Fitting a nanobody to a Neptunomonas Roadblock/LAMTOR2 protein

A glutamate stands out on the helical face of this target, a negative charge on a surface otherwise rich in leucines and lysines. The target is a Roadblock/LAMTOR2 domain-containing protein from Neptunomonas, possibly just one domain of it, and the binder is a 115-residue nanobody. Every structure here is computed, and every change in binding is a model's prediction, with nothing measured.

Target: MSQILTKLDKLSGSECSVLFSGTKPIASSFPKDKLLYLKLGHQAFTLIFKQATKTNPDYDEAHIQIGHYRLMCYRVNDTSLFIALLPERSEIHKAQRVLRESRPLFIKMIAKLTQASDKLKPAN

Starting nanobody: QVQLQESGGGLVQAGGSLRLSCAASGSISGNYTETWYRQAPGKQREWVATMNYFGLVFYASSVEGRFTLSRDNAKNTVYLQMNSLKPEDTAVYYCNLETGRRDYWGQGTQVTVSS

Structure prediction before any mutation:
Amino acid sequence: MSQILTKLDKLSGSECSVLFSGTKPIASSFPKDKLLYLKLGHQAFTLIFKQATKTNPDYDEAHIQIGHYRLMCYRVNDTSLFIALLPERSEIHKAQRVLRESRPLFIKMIAKLTQASDKLKPAN
Amino acid sequence: QVQLQESGGGLVQAGGSLRLSCAASGSISGNYTETWYRQAPGKQREWVATMNYFGLVFYASSVEGRFTLSRDNAKNTVYLQMNSLKPEDTAVYYCNLETGRRDYWGQGTQVTVSS
């Protein structure tokens, strides 16, 4: 599972990334020395999306800066977040493109790793 | 519009191999994600594997290590290589292509694995 995030990190230029289901990190490439960013990011983005979706339920992307890092977050569904940690001077547009195009993959990863009912598009 | 055509299905003995193709015709505008699903008689449609625009692939646990997705961009074709086939893999396999605006579906190709 961390192999897919490591590959995604290389494609996006992120240093590390994590997929949350609720409060649980179900897949992560965060090393131990970056766990504070993961914790602070999750807390911040949870609050941000709680407020933002009251106004626009389709709001699904947010960024914050903590120190010399940018955290980019994508709301995958109502209870799931994807967070990437990027160095401050990273190619933001490249990262946005790669991560947005990976949203269908995040949905599959959540379904598999939580054993929840598949919310994937029906064939019919 | 875009038409998807699956091919490569058939009858094979357990332990054998098949390669399914999903060829796209017409103009594909923009980036796309390709997914294979399968449906056995009397069962719900089951996700098999997904490949995003950049070639990153994720597999269902039931097929991981046995199935491989790949893409030939010159031919607008995605391949599902199925090795070590089991009777449980018997199903109609469907190709899905999602572009952000629309979903496209093929007609399906039958795979039957005999013991």
């Amino acid at each position: 599972m961390s192999q897919i995030l490591t590959k995604l990190d290389k494609l996006s230029g992120s240093e590390c990334s994590v997929l949350f289901s609720g409060t649980k990190p179900i897949a992560s490439s965060f090393p131990k020395d970056k766990l504070l960013y993961l914790k602070l990011g999750h807390q911040a983005f949870t609050l941000i999306f709680k407020q933002a979706t009251k106004t626009n339920p389709d709001y699904d992307e947010a960024h914050i800066q903590i120190g010399h890092y940018r955290l980019m977050c994508y709301r995958v569904n109502d209870t799931s977040l994807f967070i990437a940690l990027l160095p401050e001077r990273s190619e933001i547009h490249k990262a946005q493109r790669v991560l947005r195009e990976s949203r269908p993959l995040f949905i599959k990863m959540i379904a598999k790793l939580t054993q929840a009912s598949d919310k994937l598009k029906p064939a019919n | 519009q875009v038409q998807l055509q699956e091919s490569g299905g058939g009858l094979v003995q357990a332990g054998g191999s098949l390669r399914l193709s999903c060829a796209a015709s017409g103009s594909i505008s923009g980036n796309y994600t390709e997914t294979w699903y399968r449906q056995a008689p009397g069962k719900q449609r089951e996700w098999v594997a997904t490949m995003n625009y950049f070639g990153l692939v994720f597999y269902a646990s039931s097929v991981e290590g046995r199935f491989t997705l790949s893409r030939d961009n010159a031919k607008n074709t995605v391949y599902l290589q199925m090795n070590s086939l089991k009777p449980e893999d018997t199903a109609v396999y469907y190709c899905n292509l999602e572009t952000g605006r629309r979903d496209y579906w093929g007609q399906g190709t039958q795979v039957t694995v005999s013991s």

Residues are numbered sequentially along each chain, not by an antibody scheme. The glutamate is the target's Glu101, which the nanobody meets with Asn31 of CDR1 and Phe54 of CDR2. More of CDR2 lies across the target's N-terminal helix and the helical stretch from Arg97 to Lys112, with framework residues alongside. Each trial is built on and compared with the reference, the best design so far.

The first trial, Tyr59Phe, is predicted to weaken binding. The nanobody's Tyr59, in CDR2, hydrogen-bonds through its backbone to the target's Lys112, and the variant has no reliable modelled pose. Phenylalanine keeps that backbone and lacks only the hydroxyl, so the contact does not explain the loss.

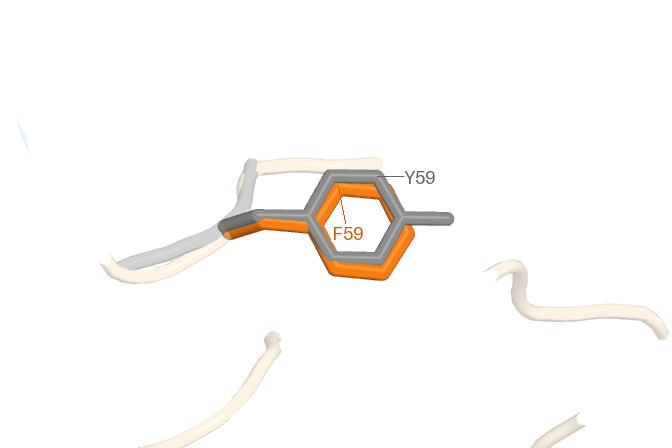
Tyr59Phe, with no target residue near enough to draw; close-ups show the old side chain in gray, the new in orange and target residues in blue. Only one of the repeated predictions is pictured each time, with dashes for its possible hydrogen bonds; a bond that most other predictions lack is treated as absent in the text.

Tyr59Arg, at the same position, brings a large predicted loss. Again the model cannot place the nanobody with confidence. The tyrosine may support the nanobody's own structure, a job that phenylalanine would do imperfectly and a flexible, charged arginine more poorly still.

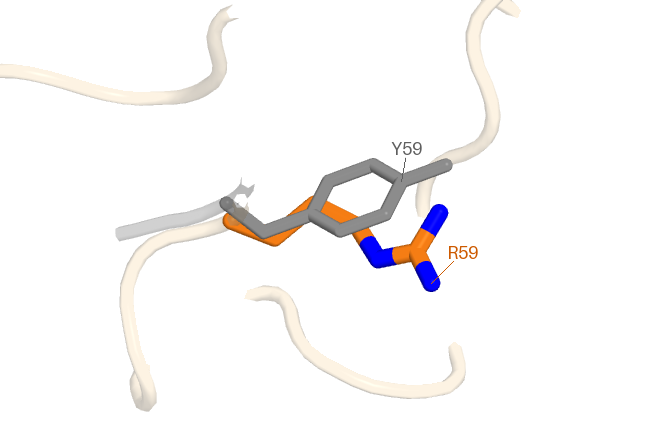
Tyr59Arg, with no target residue close enough to appear.

Phe54Tyr is predicted to strengthen binding. The nanobody's Phe54 rests against the target's Arg97, Val98 and Glu101. Tyrosine keeps Val98 and Glu101, trades Arg97 for Leu11, and adds a hydrogen bond to Glu101. A ring with a polar tip plausibly suits a spot where hydrophobic side chains border a carboxylate. Elsewhere, the nanobody's Leu56 reaches Leu11, its Glu98 meets Pro104, and its Trp47 exchanges Leu120 for Lys112. This design becomes the reference.

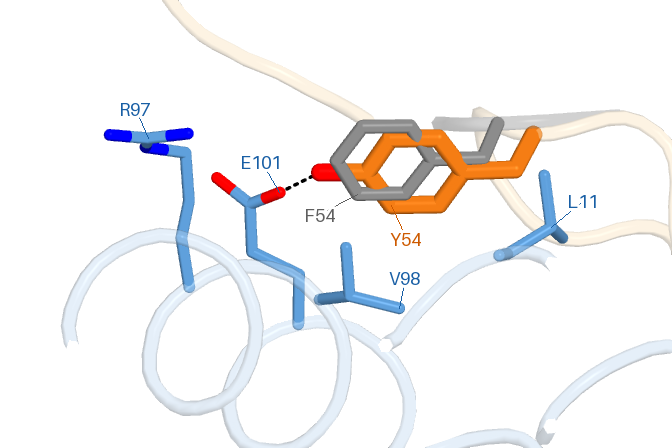
Phe54Tyr with the target's Leu11, Arg97, Val98 and Glu101.

With Asn31Ile, the nanobody is predicted to bind far more weakly. Its Asn31 lies against the target's Glu101 and hydrogen-bonds to it, whereas the isoleucine variant finds no dependable pose. Isoleucine has no side-chain donor, and setting it beside a carboxylate probably displaces water without offering a bond in return.

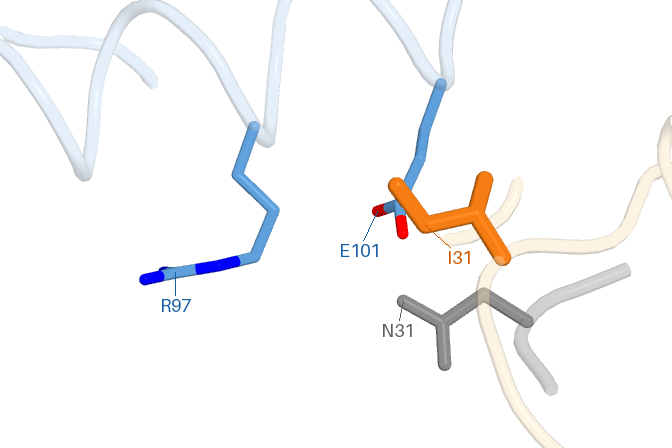
Asn31Ile, laid onto the earlier design's pose, with the target's Arg97 and Glu101.

Phe58Leu outperforms the reference in silico. The nanobody's Phe58, in CDR2, touches the target's Ile4, Leu105, Lys108, Met109 and Lys112. Leucine holds on to the last three, gives up Ile4 and Leu105, and picks up Met1. The framework's Trp47 regains the target's Leu120, while its Tyr37 loses a hydrogen bond to Lys108. The contacts give no clear reason for the gain, though a smaller hydrophobic group may settle more easily among methionines and lysine stems. The reference now carries Phe54Tyr/Phe58Leu.

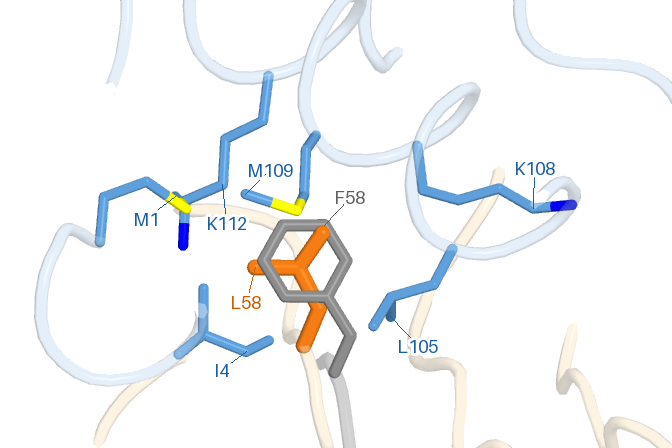
Phe58Leu among the target's Met1, Ile4, Leu105, Lys108, Met109 and Lys112.

Leu56Tyr is predicted to weaken binding sharply. The nanobody's Leu56 nestles among the target's Lys7, Leu8, Leu11 and Leu105, a largely hydrophobic patch where the two helical segments meet. With tyrosine, no convincing complex emerges. The likely difficulty is that a long, rigid ring with a hydroxyl fits poorly in a space that suits leucine.

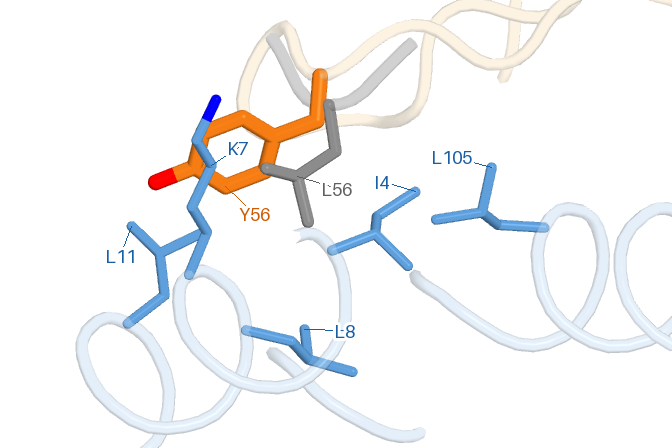
Leu56Tyr, overlaid on the earlier design's pose, with the target's Ile4, Lys7, Leu8, Leu11 and Leu105.

Asn31Thr leaves predicted binding about the same. Like the asparagine, the threonine sits against the target's Glu101 and hydrogen-bonds to it. Threonine branches next to the backbone just as isoleucine does, so the contrast between them suggests that small size and a polar group matter here. The reference keeps Asn31.

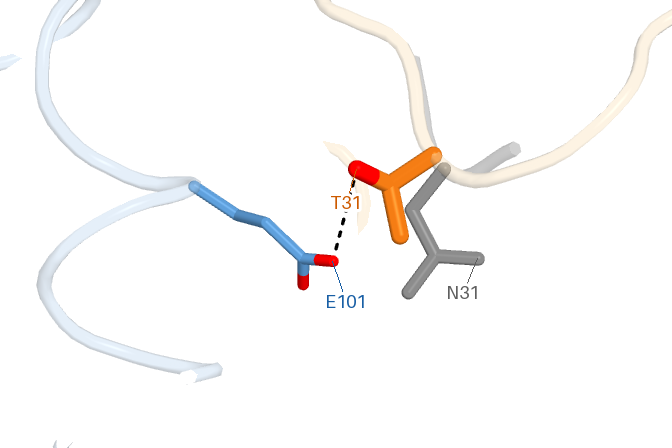
Asn31Thr beside the target's Glu101.

Tyr53Arg gives a predicted gain. The nanobody's Tyr53, in CDR2, has no consistent contact with the target, but arginine forms a salt bridge with Glu101. Its length and positive charge seem to put an idle position to work. Around it, the nanobody's Asn31 now hydrogen-bonds to the backbone of Glu101 in place of its earlier bond, and Tyr37 recovers its bond to the target's Lys108. Arg53 joins Tyr54 and Leu58 in the reference.

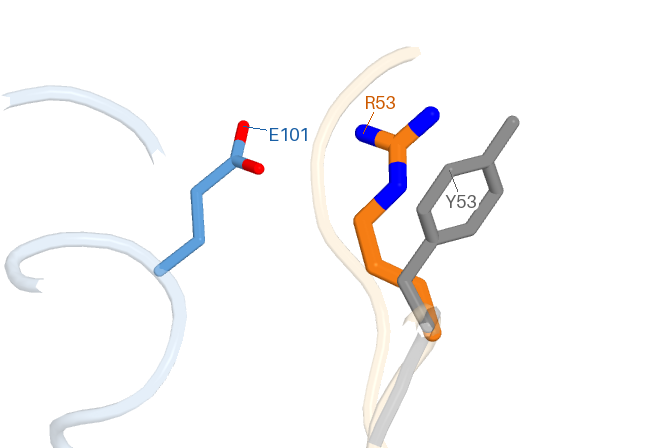
Tyr53Arg and the target's Glu101.

Val57Ala makes no appreciable difference to predicted binding. Valine and alanine alike only graze the target's Ile4. Although it lies between the nanobody's two well-packed leucines, this side chain appears to add little to the interface. The mutation is not carried forward.

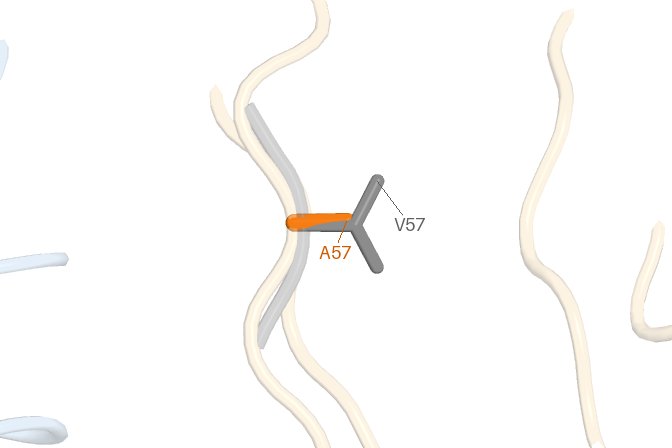
Val57Ala, with no target residue within drawing range.

Asn31Thr, now tried with Arg53 present, underperforms in silico. The reference's Asn31 touches the target's Glu101 and bonds to its backbone, but threonine makes no lasting contact. The nanobody's Tyr32 and Arg53 settle against Glu101 instead. Perhaps the shorter threonine can serve in the earlier arrangement but cannot reach the backbone in this one. A mutation that is neutral in one design need not stay neutral once a neighbor changes.

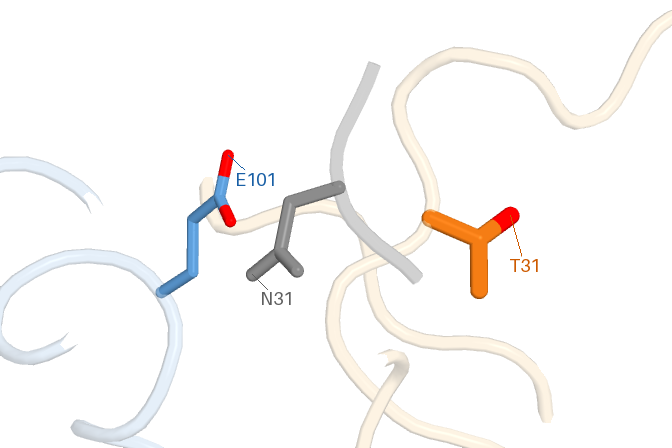
Asn31Thr in the Arg53 design, with the target's Glu101.

A large predicted loss follows Asn52Thr. The nanobody's Asn52, in CDR2, hydrogen-bonds to the target's Ser102, right beside the glutamate. Threonine lacks that bond and leans on Leu105 instead. Being polar is apparently not enough, and the reach and shape of the amide may be what count.

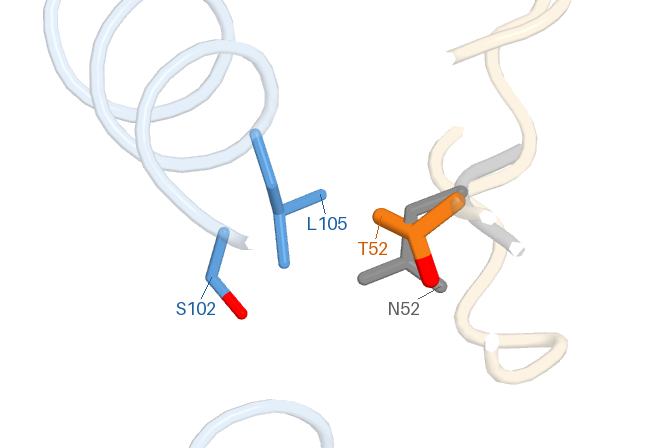
Asn52Thr with the target's Ser102 and Leu105.

Thr33Leu performs on a par with the reference in silico. The nanobody's Thr33, in CDR1, rests on the target's Pro104, and the larger leucine extends to Lys108 as well. The nanobody's Glu98 gains a salt bridge to that lysine, while Trp47 loses its contact with it. These exchanges may simply cancel, and Thr33 stays.

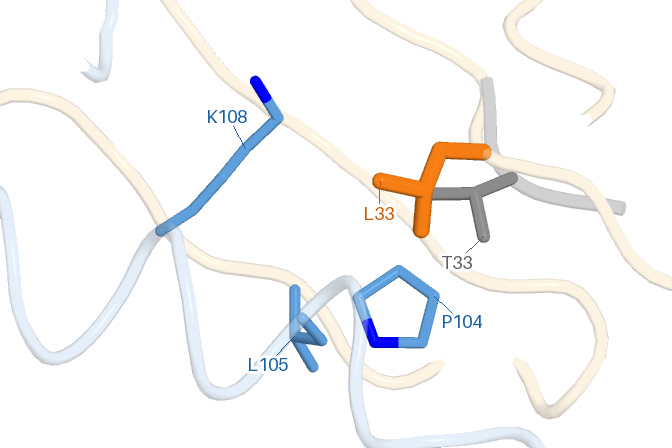
Thr33Leu near the target's Pro104, Leu105 and Lys108.

Asn52Val is predicted to bind much more weakly. Like threonine, valine gives up the hydrogen bond to the target's Ser102 and lies against Leu105. The two replacements share a short, branched shape and fare alike with or without a hydroxyl. That suggests contact with Leu105 cannot make up for what asparagine offers, whether to the target or to the shape of CDR2.

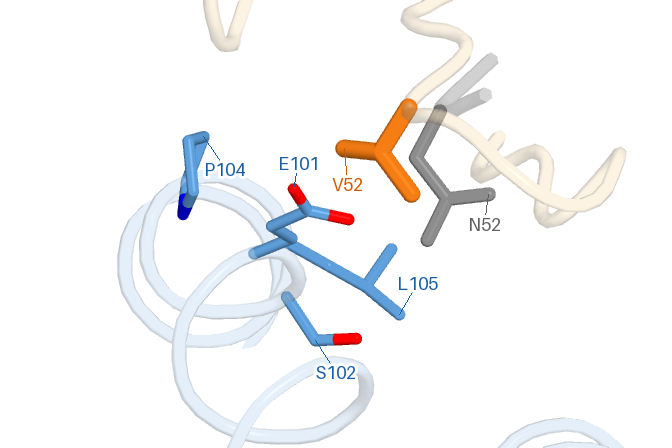
Asn52Val with the target's Glu101, Ser102, Pro104 and Leu105.

Tyr54Ala is predicted to weaken binding. The nanobody's Tyr54 covers the target's Leu11, Val98 and Glu101 and hydrogen-bonds to the glutamate, while alanine just brushes Leu11 and Glu101. The nanobody's Asn31 and Tyr37 also lose their hydrogen bonds, and Trp47 leaves Lys112, although Thr50 gains contact with Leu105 and Arg53 with Glu101. Read alongside Phe54Tyr, this suggests that the ring fills useful space and its hydroxyl adds to the benefit.

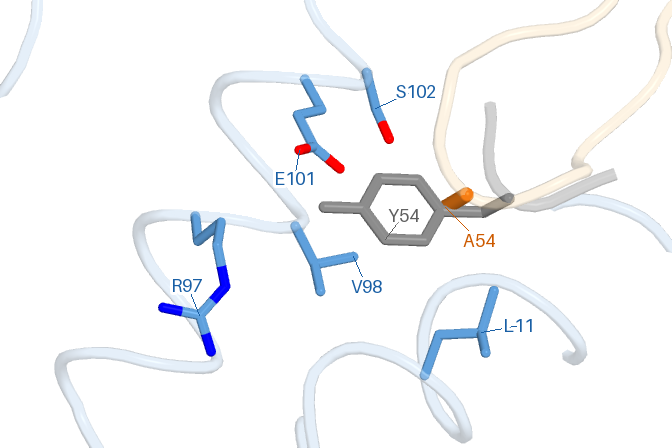
Tyr54Ala with the target's Leu11, Arg97, Val98, Glu101 and Ser102.

With Thr50Gln, predicted binding is essentially unchanged. Both side chains at this CDR2 position lie against the target's Lys108. Yet the nanobody's Thr33 loses Pro104, and the hydrogen bonds from its Tyr37 to Lys108 and its Asn52 to Ser102 disappear. The contacts do not explain why this costs so little, and they caution against blaming the losses at position 52 on the Ser102 bond alone. The reference retains Thr50.

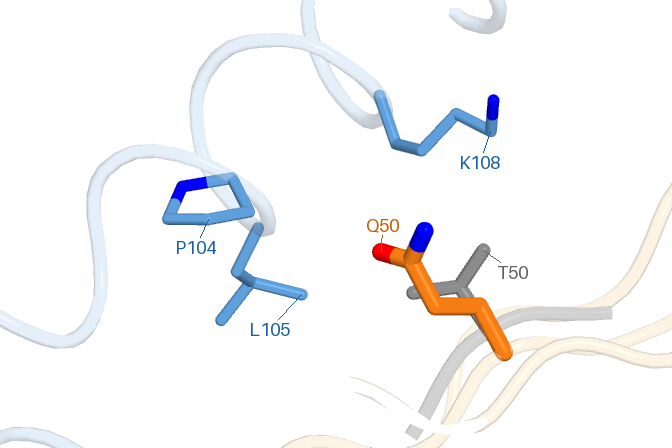
Thr50Gln near the target's Pro104, Leu105 and Lys108.

Leu56Gln underperforms by a wide margin in silico. The leucine's fit against the target's Lys7, Leu8, Leu11 and Leu105 gives way to an uncertain pose. Glutamine is close to leucine in size, so bulk alone is unlikely to be the problem. Both it and tyrosine bring a polar group to a patch that seems to prefer plain hydrocarbon.

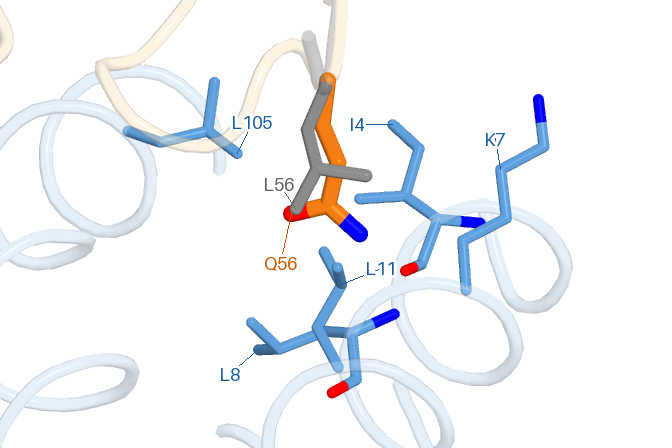
Leu56Gln, placed on the earlier design's pose, with the target's Ile4, Lys7, Leu8, Leu11 and Leu105.

The best design overall is Tyr53Arg/Phe54Tyr/Phe58Leu, with all three mutations in CDR2. It is predicted to bind far more tightly than the starting nanobody, and its interface is modelled with confidence.

Final nanobody: QVQLQESGGGLVQAGGSLRLSCAASGSISGNYTETWYRQAPGKQREWVATMNRYGLVLYASSVEGRFTLSRDNAKNTVYLQMNSLKPEDTAVYYCNLETGRRDYWGQGTQVTVSS

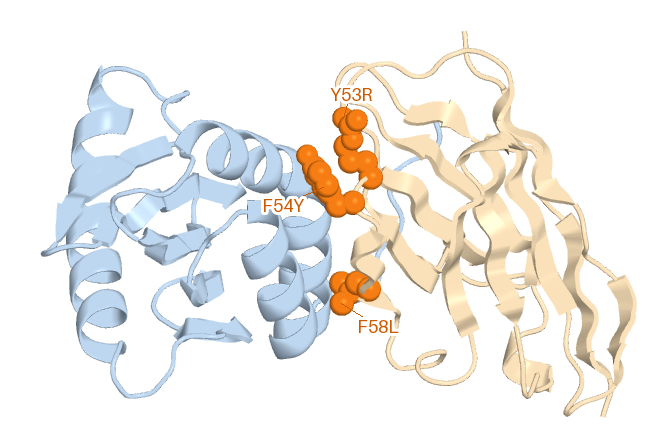
The final complex, with the target in pale blue, the nanobody in pale orange and the side chains that differ from the start as orange spheres.

The predictions favor a binder that surrounds the target's Glu101 with complementary groups: arginine at 53 for a salt bridge, asparagine at 31 for the backbone, and tyrosine at 54 to bond to the glutamate while covering Leu11 and Val98. Next door, opposite Ser102, they favor asparagine at 52. The hydrophobic part of the site is best served by leucines, at 56 against the target's Leu8, Leu11 and Leu105, and at 58 against Met1, Ile4, Met109 and the nearby lysines. The nanobody's Tyr59 is worth keeping, though its only contact is through the backbone. Its framework residues Tyr37, Trp47 and Glu64 complete the modelled interface around the target's Lys108 and Lys112, but their importance is untested.

The nanobody's positions 33, 50 and 57 each tolerate the replacement tried, without a predicted gain. The changes to avoid, on these predictions, are a polar or bulky side chain at 56, a short branched one at 52, and removal of the ring at 54 or the tyrosine at 59. At 31, they argue against isoleucine, and against threonine too once Arg53 is in place.